Target, the DUF4892 domain-containing protein from Sphingomonas: MVLTLAAAALLNAAAAQSLISTDQLPNLFIAACFDGSVRMSGGDATPIPFSELPAALRRRLGSPSAAKVWKLRGGDPSYLYLLDYAGRSNPKICGVAAENMALRSASAVVETRLYGRPASAELAKSTEWLNVAQGYKALATRAGGYTILQVNWLAPKLAEVPQTQ

Starting nanobody, numbered sequentially like the target: QVQLQESGGGLVQAGGSLRLSCAASGSSYKIFAYGWYRQAPGKQRELVAAIIRGRPPVYANSVKGRFTISRDNAANTVYLQMNSLKPEDTAVYYCNVLQDVNEFIVFAYWGQGTQVTVSS

Folding the sequences together gives this model.
Amino acid sequence: MVLTLAAAALLNAAAAQSLISTDQLPNLFIAACFDGSVRMSGGDATPIPFSELPAALRRRLGSPSAAKVWKLRGGDPSYLYLLDYAGRSNPKICGVAAENMALRSASAVVETRLYGRPASAELAKSTEWLNVAQGYKALATRAGGYTILQVNWLAPKLAEVPQTQ
Amino acid sequence: QVQLQESGGGLVQAGGSLRLSCAASGSSYKIFAYGWYRQAPGKQRELVAAIIRGRPPVYANSVKGRFTISRDNAANTVYLQMNSLKPEDTAVYYCNVLQDVNEFIVFAYWGQGTQVTVSS
């Protein structure tokens, strides 16, 4: 069973005084979307509705059935989002997007932390990491003025798998 | 959208062979990966083998040399040839396909599973 977006509920909007620098956003992506061990202080992020994500991001993310989105505190516009989609094929999407996160350095952090290979050799536009054994597809790309680190969790719903065999 | 029909499971003696099939159907889909996973009682689902567009097939270490994944593009069907079966191969085997809706959203479709039982 792969790590799910529900495990990212360890992210809290608890009160704090720290700021998240742009160069730490790739580490935040791994901690929030893979490890499920990050606790956000309340000063680090403000919950916002999905409709307040920039339009460039919303166009690519379609119409999730449930969304948790935070605007992150820092010098540059940046966001964390956790999205669910309706249906039996439900991806769970977890991502971090920022205006001034450098794509190449962010991709290097992600690749190092994931210990996987990109699904594509094209680092100039995007880097993709497909791990069919752990059930995810991750990407690093630029779109609409944002650098985006994102993972789709592809594990099946447990309720759809027979328990007695 | 995508519907998967698995077949080919059953009871077999250790050292025997089985061939699993998974036919994918549905309008307007583009699939970039096919896979077989298995889940034994009390264990987590694990990858057995996968075909990913533009890459060599991937196998779990426990099945390398014994299992072969293949695809019939004309029939939209993926197969798992399982040779030299062992009791530890006993599990429910699931077909999986990955559909790339766009670069940001990937849907995974799963079959209902087919039981493979290997007796000693």
């Amino acid at each position: 069973m792969v790590l799910t977006l529900a495990a990212a509920a360890l992210l809290n909007a608890a009160a704090a005084q720290s700021l998240i620098s742009t160069d730490q956003l790739p580490n935040l992506f791994i901690a929030a979307c893979f490890d499920g061990s990050v606790r956000m202080s309340g000063g680090d992020a403000t919950p916002i509705p999905f409709s307040e994500l920039p339009a460039a991001l919303r166009r690519r993310l379609g119409s999730p059935s449930a969304a948790k989105v935070w605007k992150l505190r820092g010098g540059d516009p940046s966001y964390l989002y956790l999205l669910d989609y309706a249906g039996r094929s439900n991806p769970k999407i977890c991502g971090v997007a920022a205006e001034n996160m450098a794509l190449r350095s962010a991709s290097a952090v992600v690749e190092t932390r994931l210990y996987g290979r990109p699904a594509s050799a094209e680092l100039a536009k995007s880097t993709e990491w497909l791990n069919v054994a752990q059930g995810y597809k991750a990407l690093a790309t630029r779109a609409g003025g944002y650098t985006i680190l994102q993972v789709n969790w592809l594990a099946p719903k447990l309720a759809e798998v027979p328990q007695t065999q | 959208q995508v519907q998967l029909q698995e077949s080919g499971g059953g009871l077999v003696q250790a050292g025997g062979s089985l061939r699993l099939s998974c036919a994918a159907s549905g309008s307007s889909y583009k699939i970039f990966a096919y896979g077989w996973y298995r889940q034994a009682p009390g264990k987590q689902r694990e990858l057995v083998a996968a075909i990913i567009r533009g890459r060599p097939p991937v196998y779990a270490n426990s099945v390398k040399g014994r299992f072969t994944i293949s695809r019939d593009n004309a029939a939209n069907t993926v197969y798992l040839q399982m040779n030299s079966l062992k009791p530890e191969d006993t599990a429910v085997y699931y077909c999986n396909v990955l559909q790339d809706v766009n670069e940001f959203i990937v849907f995974a479709y799963w079959g209902q599973g087919t039981q493979v039982t290997v007796s000693s």

All structures and binding outcomes here are computed predictions, not measurements.

## Trial 1

Problem: Would changing leucine 98 to serine and phenylalanine 104 to glutamate, both in the nanobody's CDR3 loop, help or hurt predicted binding?

Solution: Hurt, badly. Originally, Leu98 rests on target Leu154, and Phe104 lies against target Arg60, Thr141 and Ile148. The variant cannot be placed reliably on the target. Losing hydrophobic surface is a plausible cause, though neither change is tested alone here. The starting design remains the parent sequence.

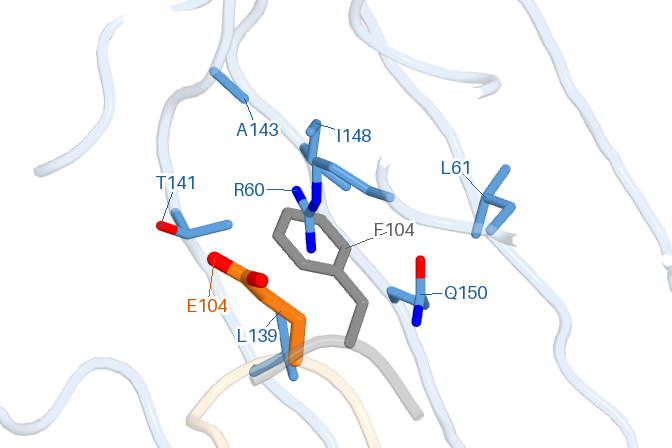
Phenylalanine 104 to glutamate near target Arg60, Thr141 and Ile148, with the old side chain gray, the new orange and target residues blue. Here and below, any dashes link polar atoms that lie close in one sampled model; only those that persist from model to model count as bonds in the text.

## Trial 2

Problem: Is predicted binding impaired by changing valine 58 to glutamate in CDR2?

Solution: No, it's roughly preserved. Val58 has no consistent target contact, and Glu58 only grazes target Val132, suggesting a tolerant, peripheral position. Nanobody Asp100 loses its salt bridge to target Lys137 with no evident net cost. The change is not kept.

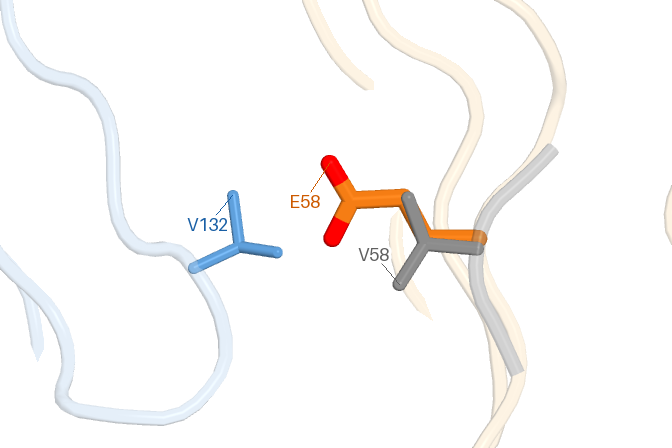
Valine 58 to glutamate near target Val132.

## Trial 3

Problem: How does changing phenylalanine 32 to tryptophan in CDR1 alter predicted binding?

Solution: It erodes binding severely. Phe32 only brushes target Leu130, whereas Trp32 presses against Leu130 and Lys137, and nanobody Arg55 gains contact with target Leu123. These added contacts don't explain the loss, though the larger ring may fit awkwardly. The parent sequence stands.

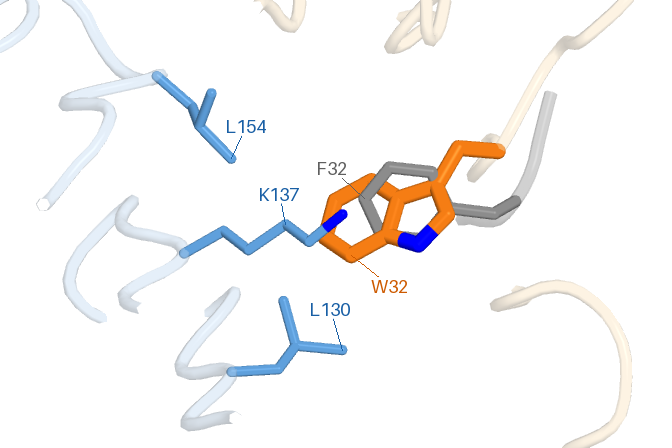
Phenylalanine 32 to tryptophan near target Leu130 and Lys137.

## Trial 4

Problem: Give a verdict on isoleucine 105 to leucine in CDR3: tighter, looser or the same predicted binding?

Solution: About the same. Both side chains sit against target Leu61 and Tyr85, and nanobody Phe104 now touches Leu61 too. This patch seems to accept either shape of an equally large hydrophobic group. Ile105 stays.

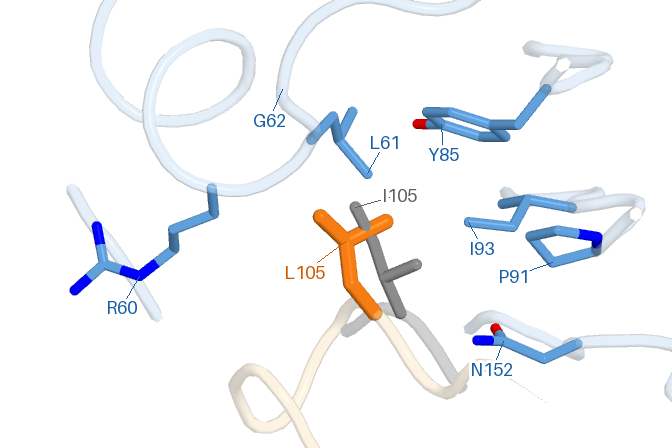
Isoleucine 105 to leucine near target Leu61 and Tyr85.

## Trial 5

Problem: Would changing phenylalanine 104 to glutamine and valine 106 to leucine in CDR3 help or hurt the modelled interaction?

Solution: Hurt, greatly. In the parent sequence, Phe104 hydrogen-bonds through its backbone to target Gln150 and Asn152, while Val106 touches target Lys137, Asn152 and Leu154. No dependable binding arrangement emerges for the variant. As in trial 1, a polar group replaces the Phe104 ring, but the second change may share the blame. Both are discarded.

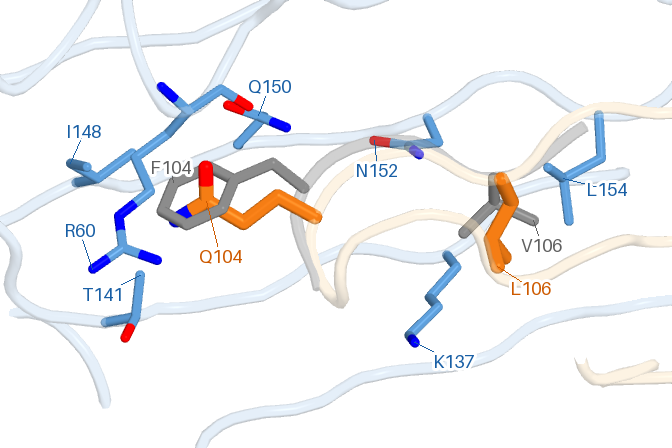
Phenylalanine 104 to glutamine and valine 106 to leucine near target Arg60, Ile148, Asn152 and Leu154.

## Trial 6

Problem: Is computed binding impaired by changing leucine 98 to isoleucine in CDR3?

Solution: Yes, impaired. Both residues contact target Leu154, so the contacts alone don't explain it. Isoleucine branches closer to the backbone and may fit this spot less well. Leu98 stays.

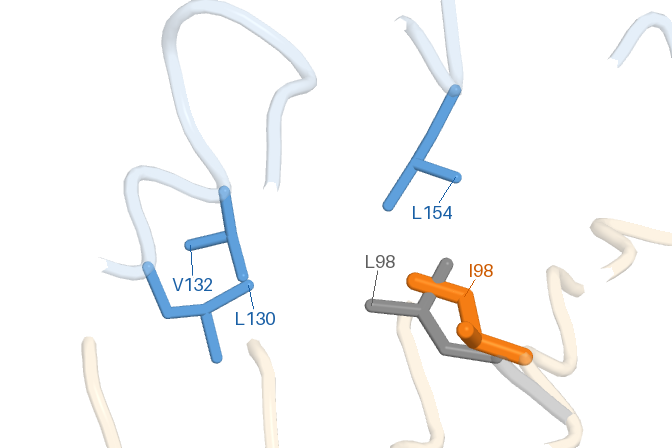
Leucine 98 to isoleucine near target Leu130, Val132 and Leu154.

## Trial 7

Problem: What does changing alanine 108 to asparagine in CDR3 do to predicted binding?

Solution: It erodes binding sharply. Ala108 nestles against target Leu154, whereas Asn108 hydrogen-bonds to that residue's backbone. The new bond may not repay the cost of fitting a larger, polar group where a methyl sat. The change is dropped.

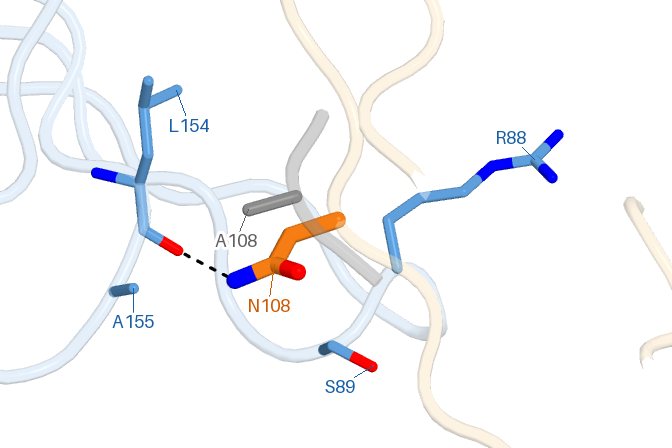
Alanine 108 to asparagine near target Ser89 and Leu154.

## Trial 8

Problem: Is binding predicted to be tighter, looser or the same after changing isoleucine 52 to phenylalanine in CDR2?

Solution: Looser. Either residue lies against target Leu130 and Val132, leaving no obvious explanation in the contacts. The flat ring gains no new partner and perhaps matches this hydrophobic surface less closely. Ile52 stays.

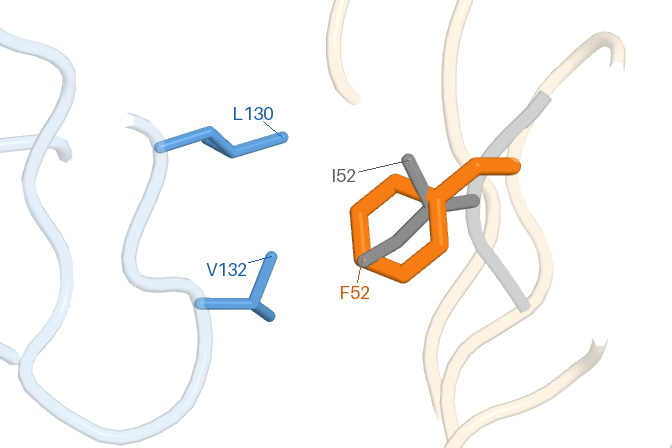
Isoleucine 52 to phenylalanine near target Leu130 and Val132.

## Trial 9

Problem: Would changing leucine 98 to phenylalanine and valine 106 to threonine in CDR3 help or hurt predicted binding?

Solution: Help. Where Leu98 reaches only target Leu154, Phe98 spans Leu130, Val132 and Leu154. Thr106 keeps valine's contact with target Leu154 but gives up those with Lys137 and Asn152. Broader hydrophobic coverage by the ring is an appealing explanation, although the gain belongs to the pair. Both changes enter the parent sequence.

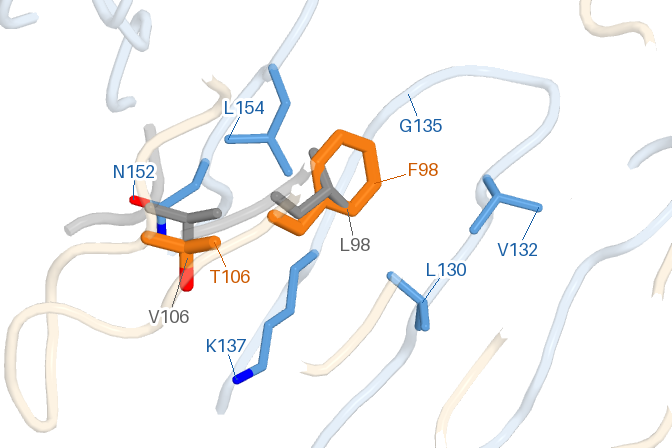
Leucine 98 to phenylalanine and valine 106 to threonine near target Leu130, Val132, Lys137 and Leu154.

## Trial 10

Problem: Is modelled binding impaired by changing arginine 53 to serine in CDR2 and phenylalanine 98 to isoleucine in CDR3?

Solution: Yes, impaired. Neither Arg53 nor Ser53 touches the target consistently. Ile98 keeps target Leu154 but loses the ring's reach to Leu130 and Val132, and nanobody Ala50 also parts from Val132. That makes position 98 the likelier cause, without proving it. Neither change is kept.

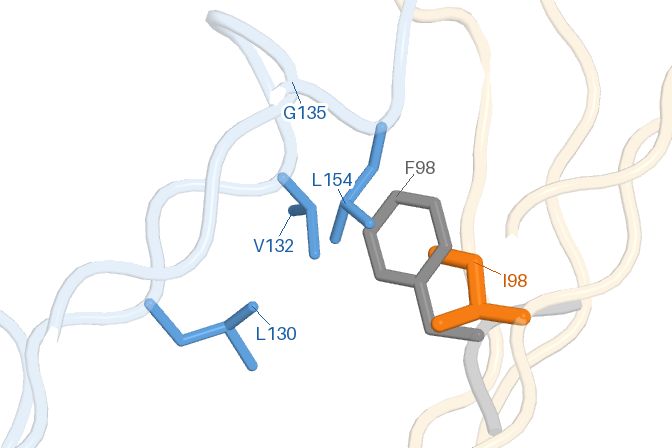
Phenylalanine 98 to isoleucine near target Leu130, Val132 and Leu154.

## Trial 11

Problem: Explain briefly how changing isoleucine 52 to asparagine and arginine 55 to histidine in CDR2 affects predicted binding.

Solution: It erodes binding heavily. Ile52 covers target Leu130 and Val132, while Asn52 merely skims Leu130. Position 55 makes no lasting contact with either side chain. A polar amide probably suits this greasy patch poorly, though the two effects aren't separated. The parent sequence is unchanged.

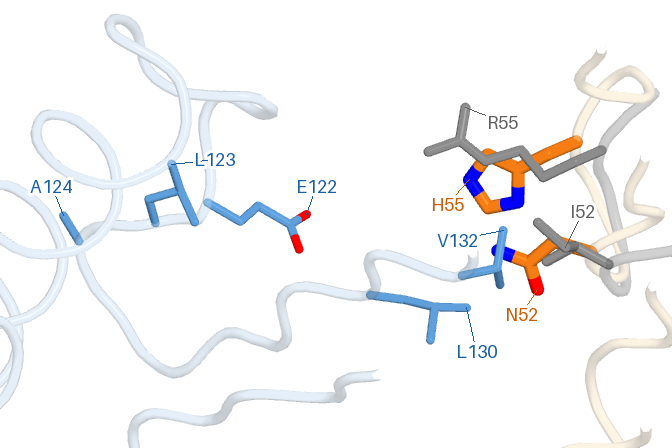
Isoleucine 52 to asparagine and arginine 55 to histidine near target Leu123, Leu130 and Val132.

## Trial 12

Problem: Give a verdict on alanine 50 to valine in CDR2 with isoleucine 105 to valine in CDR3: tighter, looser or the same computed binding?

Solution: Looser. Val50 touches target Val132, as Ala50 does. The shorter Val105 keeps target Leu61 but trades Tyr85 for Ile93, and nanobody Phe107 loses target Ser89. Underfilling at 105 or crowding at 50 could be responsible. Both changes are set aside.

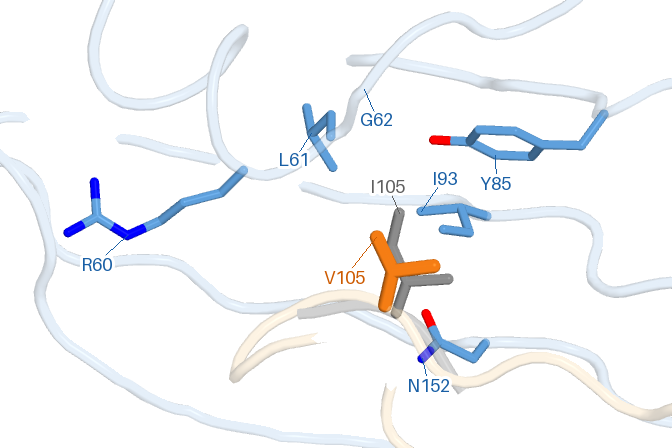
Isoleucine 105 to valine near target Leu61, Tyr85 and Ile93.

## Trial 13

Problem: Would changing only phenylalanine 104 to glutamate in CDR3 help or hurt the predicted interaction?

Solution: Hurt, by a wide margin. Phe104 here lies among target Arg60, Leu61, Ala143 and Ile148. Glu104 keeps the backbone hydrogen bonds to target Gln150 and Asn152 and forms a salt bridge with Arg60, but loses Leu61, Ala143 and Ile148. A charge pair apparently cannot replace the ring's hydrophobic packing. Phe104 stays.

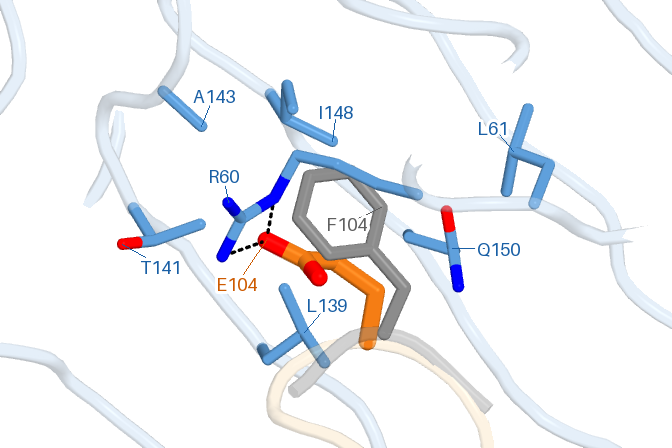
Phenylalanine 104 to glutamate near target Arg60, Leu61, Ala143 and Ile148.

## Trial 14

Problem: Is predicted binding impaired by changing phenylalanine 32 to isoleucine in CDR1?

Solution: Not at all; it's enhanced. In this parent sequence Phe32 contacts target Leu130 and Lys137, and Ile32 does likewise, while nanobody Phe104 picks up target Leu57. Given tryptophan's poor showing, a more compact side chain may let the interface settle better. Ile32 joins the parent sequence.

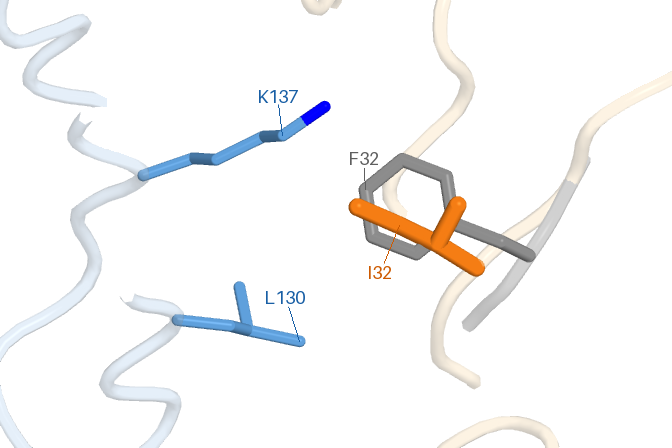
Phenylalanine 32 to isoleucine near target Leu130 and Lys137.

## Trial 15

Problem: How does changing only phenylalanine 98 to isoleucine in CDR3 affect modelled binding?

Solution: It erodes binding. Ile98 again holds target Leu154 but loses Leu130 and Val132. Nanobody Ile32 also loses target Leu130, and nanobody Tyr109 loses target Ser89. This single change supports the idea that the ring usefully bridges the hydrophobic patch. Phe98 stays.

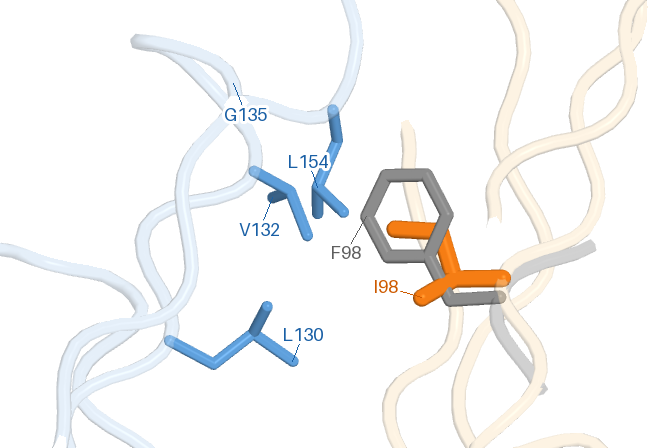
Phenylalanine 98 to isoleucine near target Leu130, Val132 and Leu154.

## Trial 16

Problem: Does changing phenylalanine 107 to threonine in CDR3 give tighter, looser or the same predicted binding?

Solution: Tighter. Phe107 rests on target Ser89 and Pro91, whereas Thr107 rests on Ser89 and Asn90. A small polar side chain plausibly suits this largely polar target loop better than a bulky ring. Thr107 is carried into the parent sequence.

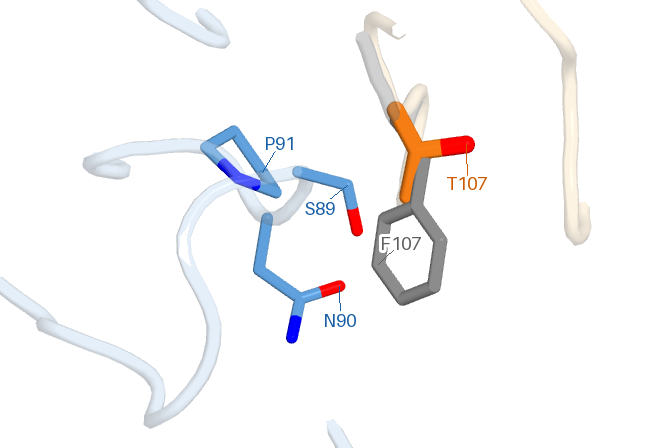
Phenylalanine 107 to threonine near target Ser89, Asn90 and Pro91.

## Trial 17

Problem: Would changing isoleucine 105 to aspartate in CDR3 help or hurt computed binding?

Solution: Hurt, severely. Ile105 sits against target Leu61, Tyr85 and Pro91, and Asp105 abandons them for a salt bridge with target Lys92. Nanobody Ala108 loses its backbone hydrogen bond to target Ser89, and nanobody Asp100 ends up near the like-charged target Glu128. Lost hydrophobic packing seems to unsettle the loop. Ile105 stays.

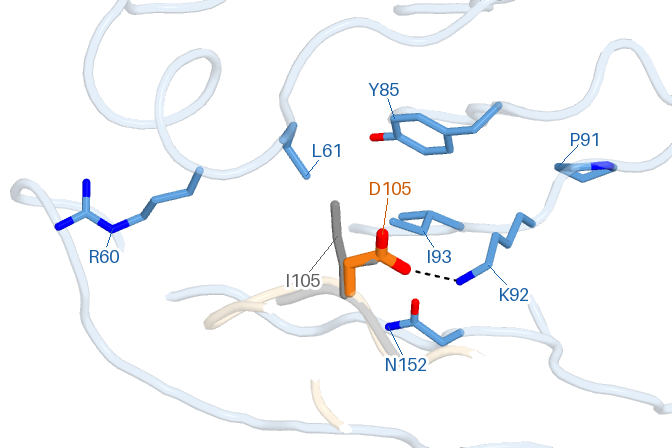
Isoleucine 105 to aspartate near target Leu61, Tyr85, Pro91 and Lys92.

## What the target wants

The best design comes from trial 16 and carries Ile32, Phe98, Thr106 and Thr107. It is predicted to bind far better than the start, with a confidently modelled interface.

Final sequence: QVQLQESGGGLVQAGGSLRLSCAASGSSYKIIAYGWYRQAPGKQRELVAAIIRGRPPVYANSVKGRFTISRDNAANTVYLQMNSLKPEDTAVYYCNVFQDVNEFITTAYWGQGTQVTVSS

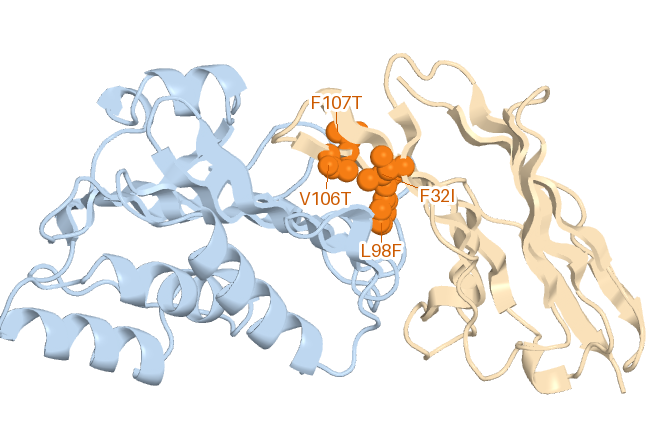
The final complex, with the target pale blue, the nanobody pale orange and side chains that differ from the start as orange spheres.

The predictions favor well-fitted hydrophobic side chains in two areas. In one, nanobody Phe104 lies against target Arg60, Leu61, Thr141 and Ile148, with its backbone bonded to Gln150 and Asn152, while isoleucine or leucine at nanobody position 105 covers target Leu61 and Tyr85. In the other, nanobody Phe98 bridges target Leu130, Val132 and Leu154, flanked by the nanobody's compact Ile32 and Ile52.

Along the rest of CDR3, the predictions favor small residues: threonine at 107 beside target Ser89 and Asn90, and alanine at 108 against target Leu154. Threonine at 106 is supported only together with Phe98.

They disfavor acidic residues at nanobody positions 104 and 105, aromatic bulk at 32, 52 and 107, isoleucine at 98 and asparagine at 108. In these models, a new salt bridge or hydrogen bond does not make up for the hydrophobic packing it displaces.